# Nanobody substitutions against a Shewanella thioester dehydrase

The target was a thioester dehydrase from Shewanella.

Target sequence: MIESQLPRVLERQVEEQQVRLLLALDAGLPFFQGHFPAQPVLPGVAQLDWAIRFGCDYFGYDAEVATLEVLKFQQLMLPDTKIELLLNNQPGQNKFSFSYQLGDSRFASGRVLLAKGEH

Starting nanobody, numbered sequentially: QVQLQESGGGLVQAGGSLRLSCAASGGIFEAYIMGWFRQAPGKEREFVAASLLSGVVRYYADSVRGRFTISRDNAKNTVYLEMNSLKPEDTAVYYCAALDFTGRQNRRVTEADFWGQGTQVTVSS

The two are predicted to dock like this:
Amino acid sequence: MIESQLPRVLERQVEEQQVRLLLALDAGLPFFQGHFPAQPVLPGVAQLDWAIRFGCDYFGYDAEVATLEVLKFQQLMLPDTKIELLLNNQPGQNKFSFSYQLGDSRFASGRVLLAKGEH
Amino acid sequence: QVQLQESGGGLVQAGGSLRLSCAASGGIFEAYIMGWFRQAPGKEREFVAASLLSGVVRYYADSVRGRFTISRDNAKNTVYLEMNSLKPEDTAVYYCAALDFTGRQNRRVTEADFWGQGTQVTVSS
């Protein structure tokens, strides 16, 4: 059993309450195999998994989610593309937001409320 | 099309434990959030727990947090619900569910596209 693979990070800007990652959506990622054969696309669940794992790792949360809010999936994420993941922490509220975007294009976004505070 | 089959339900005394299993077939298992819902007689179906594809990210309803544990085994295309410290209020038909967000807007993680047939869990005093 192989754990879910995180994407390659091409650039990163890390601040105390904000993180910007430039991600490479390599066509070799397992998420593109079989989803879907006629048009490979990144599954929405992978987009969520990555955002939550990165956000929890950088902001110091355990990855047990209490609530997912304002989830939007607006454009498909395709293989062999680049995409920004923006993470913004709301310290003291056990909450951070994520946004997948590139330039003026918005791909997905949401807010994550964690069950436990930072540690 | 994804097909889901639950097992492991039964009768148990309060304070006891059960482990539910859900086998998935007919699709790419890793492309779905897998979860559990339950429905008691005369009530609306309610969310219990969900596991994102890595198994690292977990989500629980408040009523079961700390007592139930969701896990998944991607090699076996199976999701599990370990239920501990069971209470009579946990009595319900438990449904396995799968959700794909791809190409959909404003989806909640507590909504599902595919459902299993359900397995009865009865907790006696």

The structures and binding effects described here came from computation, not measurement.

## The CDR1 and CDR2 contacts

The first candidate carried A31L+R58W. In the nanobody's CDR1, A31 rested against target H35 and P43. In CDR2, R58 formed a salt bridge with target D62 and backbone hydrogen bonds with target A63 and V65.

Predicted binding strength was lower than for the starting design, which remained the running best. The variant could not be placed reliably on the target. Tryptophan cannot form the salt bridge, and leucine needs more room than alanine, so either substitution could have been responsible.

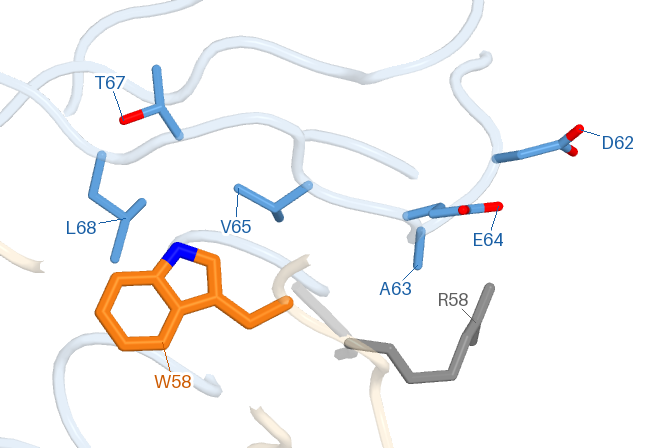
R58W near target D62, A63, E64 and V65, with the old side chain gray, the new one orange and target residues blue. Throughout, dashed lines are the polar contacts of just the one model drawn; some don't hold up in repeat predictions, and the text doesn't count them.

Next came L53P in CDR2, where the leucine touched target S4, F31, A46 and D49.

With L53P introduced, the modelled complex was much tighter, and this became the running best. Proline sat against target V45 and D49. The backbone of neighboring S54 gained a hydrogen bond to target D49, and nanobody F101 also reached target V45. Proline restricts backbone rotation, so it may have held CDR2 in a shape that presented S54 to the aspartate.

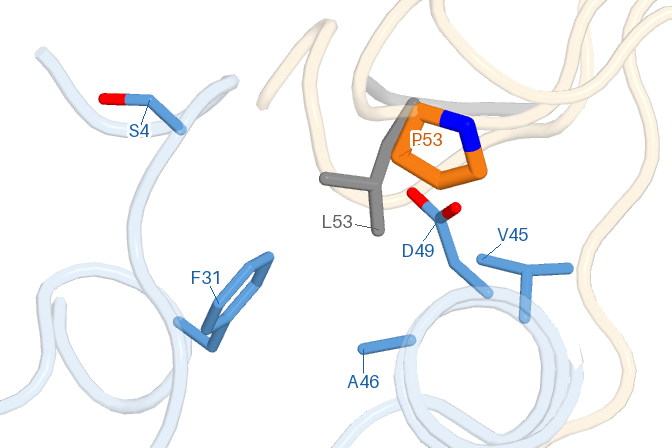
L53P among target S4, F31, V45, A46 and D49.

## CDR3 and CDR2 around target V45

D100L replaced a CDR3 aspartate that was hydrogen-bonded to target H35.

Compared with the running best, this binder showed a predicted gain in affinity, and D100L was carried forward. Leucine lay against target H35, while nanobody F101 gained a backbone hydrogen bond with target G44 and lost contact with target L48 and L71. Nanobody T102 gave up its bond to the target G44 backbone, and nanobody R58 picked up a salt bridge with target D62 and contact with E64. Burying a charge is costly, so a nonpolar side chain may have suited this spot better, even without the hydrogen bond.

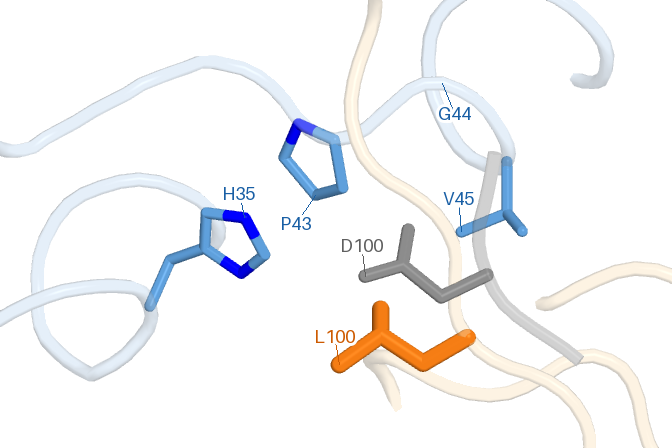
D100L beside target H35, P43, G44 and V45.

L99G removed a CDR3 side chain that only grazed target V45.

The takeaway for L99G was that predicted binding deteriorated. Glycine remained marginally in touch with target V45, and nanobody F101 and R104 gained contacts with target L48 and Q74, respectively. These contacts did not explain the decline. Leucine may have supported the loop from within, whereas glycine would leave it more flexible.

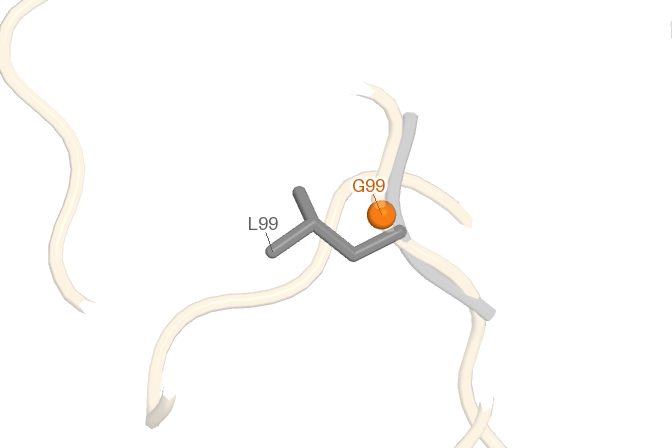
L99G, with no target residue close enough to be drawn.

F101L altered a CDR3 residue that nestled against target G44, V45 and F73 and shared a backbone hydrogen bond with G44.

Computed binding strength fell below that of the running best. Leucine kept all those contacts, although nanobody R58 lost its hold on target D62 and E64. A smaller, branched side chain probably filled this hydrophobic patch less well than a flat ring.

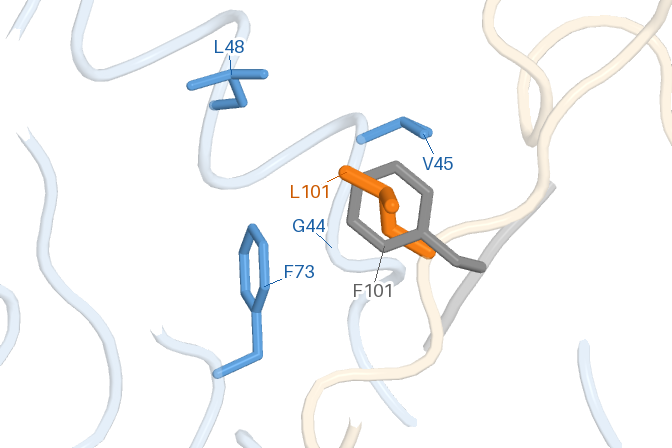
F101L among target G44, V45, L48 and F73.

P53L put leucine back in CDR2, replacing the proline that touched target V45 and D49.

With this reversal, the predicted complex was much weaker. Leucine contacted target F31, V45 and A46, but the hydrogen bond from the nanobody's S54 backbone to target D49 disappeared. That bond had now come and gone with proline, supporting the idea that the ring organized the loop.

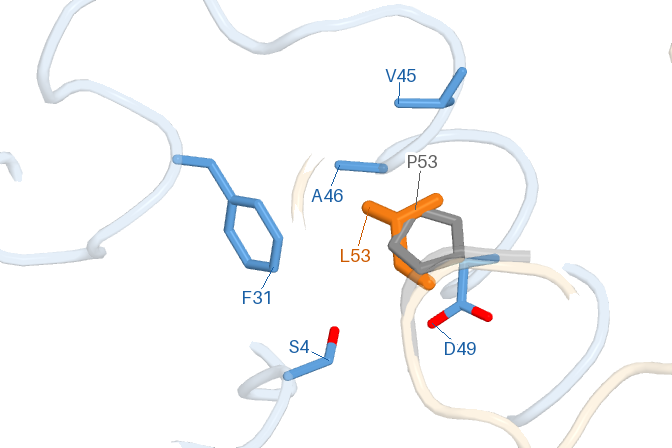
P53L among target S4, F31, V45, A46 and D49.

F101Y added a hydroxyl to the CDR3 ring lying against target G44, V45 and F73.

Relative to the running best, the F101Y binder showed a loss of predicted affinity. Tyrosine preserved the local contacts, including the backbone bond. Nanobody R104 gained contact with target Q74 and a hydrogen bond to its backbone, while nanobody R58 lost contact with target E64. The hydroxyl may have been poorly accommodated in nonpolar surroundings, though the contacts gave no clear cause.

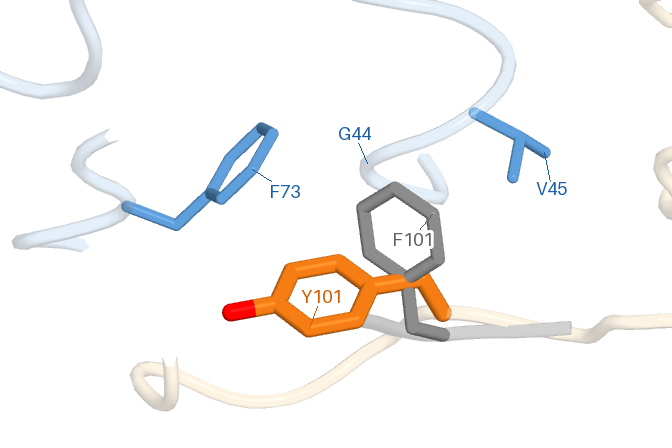
F101Y beside target G44, V45 and F73.

## The target's strand and the interface rim

I28V+V109Y changed two loops at once. I28 in CDR1 touched target G34, and V109 in CDR3 touched L68 on a target strand.

For this pair, modelled binding deteriorated. Valine only brushed target P30, Q33 and G34, while tyrosine kept the contact with target L68. Thinner CDR1 contact or awkward bulk at position 109 could have contributed, but this candidate could not separate them.

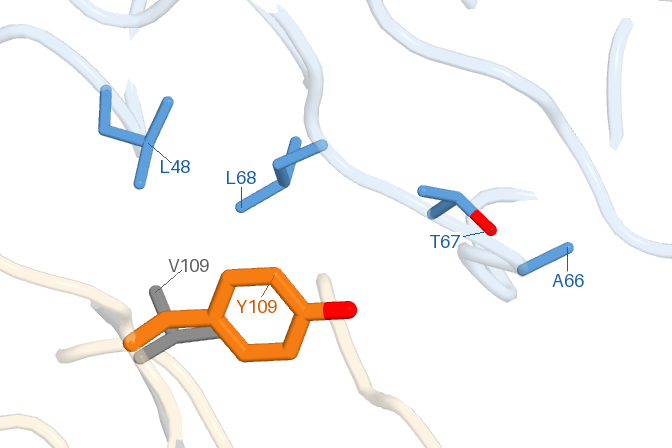
V109Y near target L48, A66, T67 and L68.

In Y59S+N106S, the original CDR2 tyrosine lay along target V65 and A66, and the CDR3 asparagine skimmed target L71, K72 and F73.

Predicted binding strength was about level with the running best, which stayed in place. Serine 59 hydrogen-bonded to the target V65 backbone, and serine 106 grazed target L71. Nanobody F101 gained contacts with target L48 and L71, while nanobody R58 lost target D62 and E64, and framework R65 lost target A115. The gains and losses may have balanced.

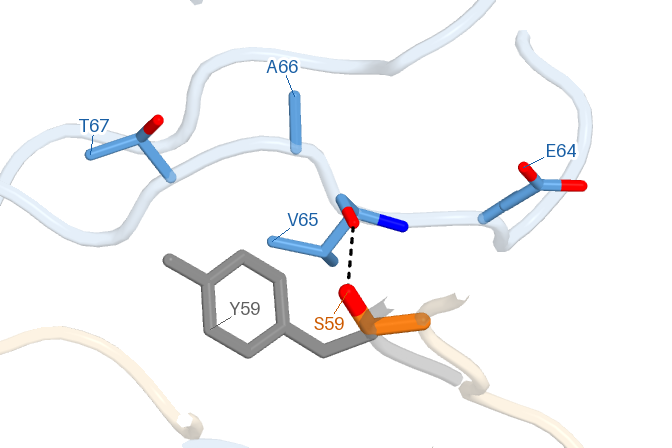
Y59S beside target E64, V65, A66 and T67.

Y59E placed a negative charge where that CDR2 tyrosine met target V65 and A66.

When Y59E was introduced, the computed complex was weaker. Glutamate made only faint contact with those residues, and nanobody R58 and R65 lost the same contacts as in the previous candidate. Unlike serine, it offered no hydrogen bond in exchange for the ring, and the nearby target D62 and E64 may have repelled it.

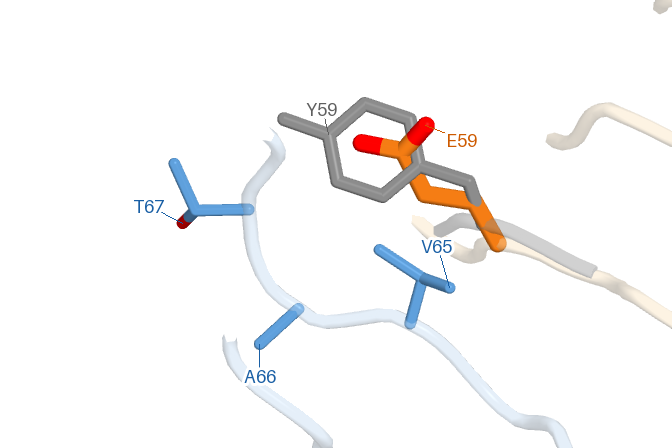
Y59E beside target V65, A66 and T67.

I28A trimmed the CDR1 isoleucine that touched target G34.

This binder showed essentially no change in predicted affinity and was not adopted. Alanine made no persistent contact with the target, suggesting that the isoleucine's contact was dispensable. That made V109Y the likelier source of the earlier I28V+V109Y decline, although it was never tried alone.

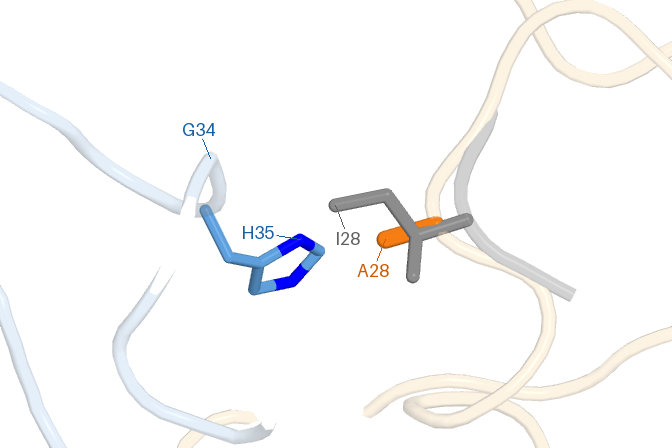
I28A near target G34 and H35.

## Contacts with the target's helical surface

F101M offered a flexible side chain in place of the CDR3 ring against target G44, V45 and F73.

The outcome for F101M was poorer predicted binding. Methionine kept the local contacts and added target L48, while nanobody R58 lost contact with target E64. Leucine, tyrosine and methionine had all touched the same core residues as phenylalanine and all fallen short, suggesting that the patch preferred a rigid, wholly nonpolar ring.

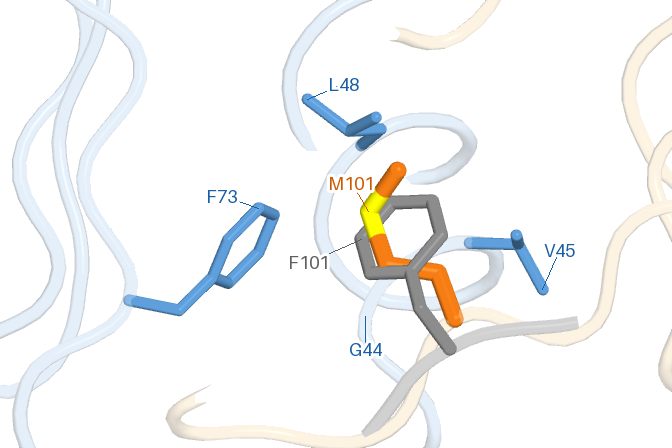
F101M among target G44, V45, L48 and F73.

S54N changed the CDR2 serine that hydrogen-bonded to target D49 through both backbone and side chain and also touched target R53.

Predicted binding strength was far lower than for the running best, and no dependable binding arrangement emerged. Asparagine can donate hydrogen bonds too, but its longer side chain probably could not reproduce the serine's close fit around the aspartate.

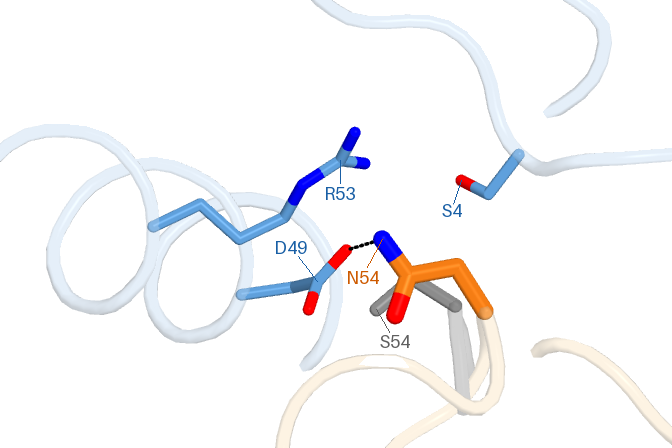
S54N near target S4, D49 and R53.

V57M lengthened the CDR2 side chain that rested on target I52.

With V57M, the modelled complex was much weaker, and the nanobody's position on the target was again uncertain. Both side chains are nonpolar, so shape was the likelier problem. Methionine may have crowded the helix or disturbed the nearby backbone pairing between nanobody R58 and the target.

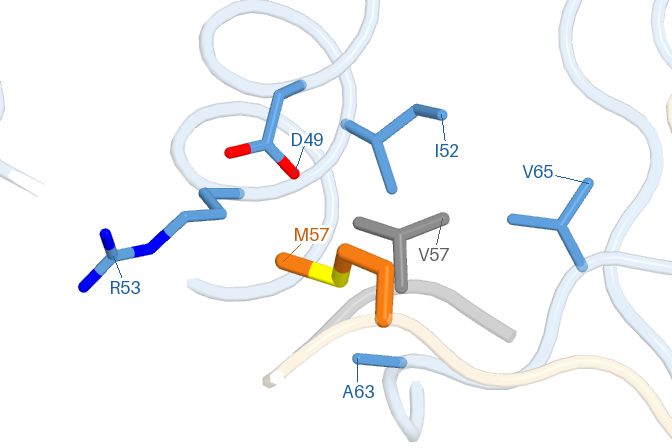
V57M among target D49, I52, R53, A63 and V65.

## The edges of the three loops

E30S+A31V changed adjacent CDR1 residues. Nanobody E30 lightly touched target I2 and F31, and nanobody A31 now only grazed target V45.

The binder carrying this pair showed a predicted gain in affinity and became the running best. Serine made slight contact with target E3 and F31, while valine settled against the target F31 ring. Added hydrophobic contact may have helped, as may removing a negative charge near target E3. Neither substitution was tested alone, so the credit belonged to the pair.

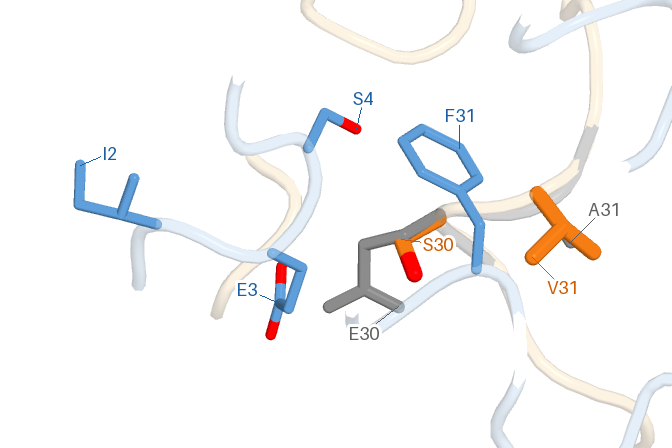
E30S+A31V near target I2, E3, S4 and F31.

V56I slightly enlarged the CDR2 residue lying against target R53.

Here predicted binding held steady, and the running best was retained. Isoleucine touched the same arginine, so its extra carbon apparently neither crowded the target nor found useful new surface.

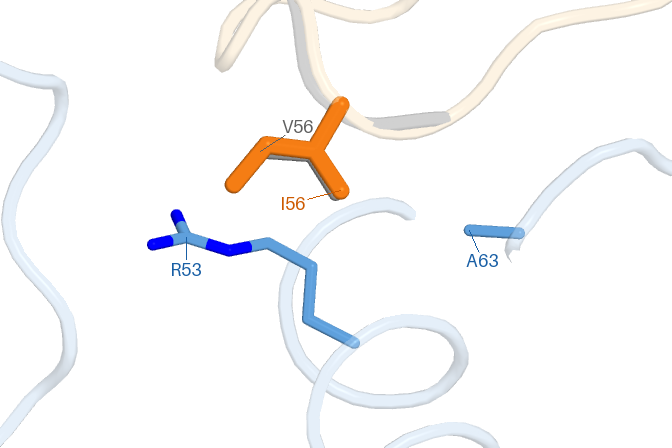
V56I near target R53 and A63.

N106G removed a CDR3 side chain that was only loosely in contact with target L71.

Computed binding strength was lower than for the running best. Glycine made no lasting target contact, but so small a loss hardly explained the result. Serine had been tolerated here alongside Y59S, so added loop flexibility was a plausible cause.

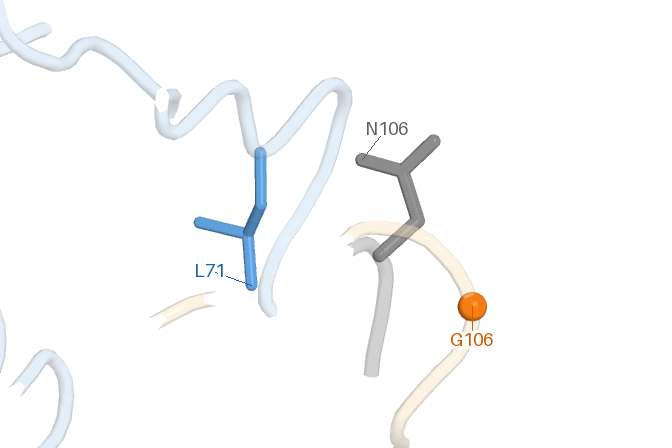
N106G near target L71.

## What the target favored

The best design overall carried E30S+A31V+L53P+D100L. Its interface was modelled with confidence, and its predicted binding was far better than that of the starting nanobody.

Final sequence: QVQLQESGGGLVQAGGSLRLSCAASGGIFSVYIMGWFRQAPGKEREFVAASLPSGVVRYYADSVRGRFTISRDNAKNTVYLEMNSLKPEDTAVYYCAALLFTGRQNRRVTEADFWGQGTQVTVSS

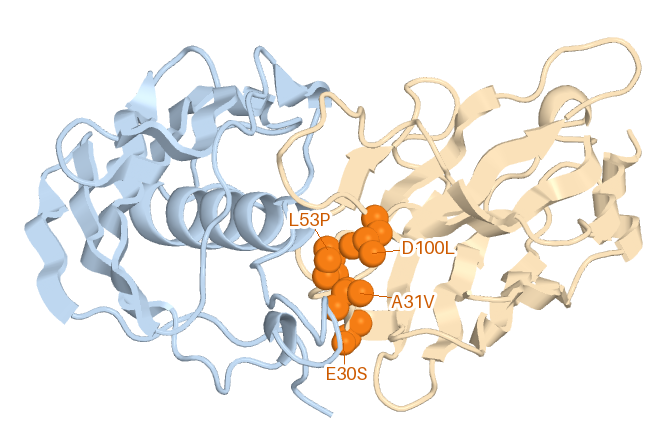
The final complex, with the target pale blue, the nanobody pale orange and side chains that differ from the start as orange spheres.

In CDR2, the predictions favored proline at 53, a small hydrogen-bonding serine at 54 against target D49, and compact valine at 57 against target I52. Nanobody R58 and R65 supplied positive charges opposite target D62 and E64, with the R58 backbone also pairing with target A63 and V65.

In CDR3, they favored nonpolar leucine at 100 against target H35 and P43, and phenylalanine at 101 against target G44, V45 and F73. In CDR1, they favored serine at 30 together with valine at 31, beside target F31. Nanobody positions 28 and 56 tolerated alanine and isoleucine, respectively.

The predictions argued most strongly against leucine at 53 and the larger side chains tried at 54 and 57. They also disfavored leucine, tyrosine or methionine at 101, a negative charge at 59, and glycine at 99 or 106, where even residues with little target contact appeared to matter.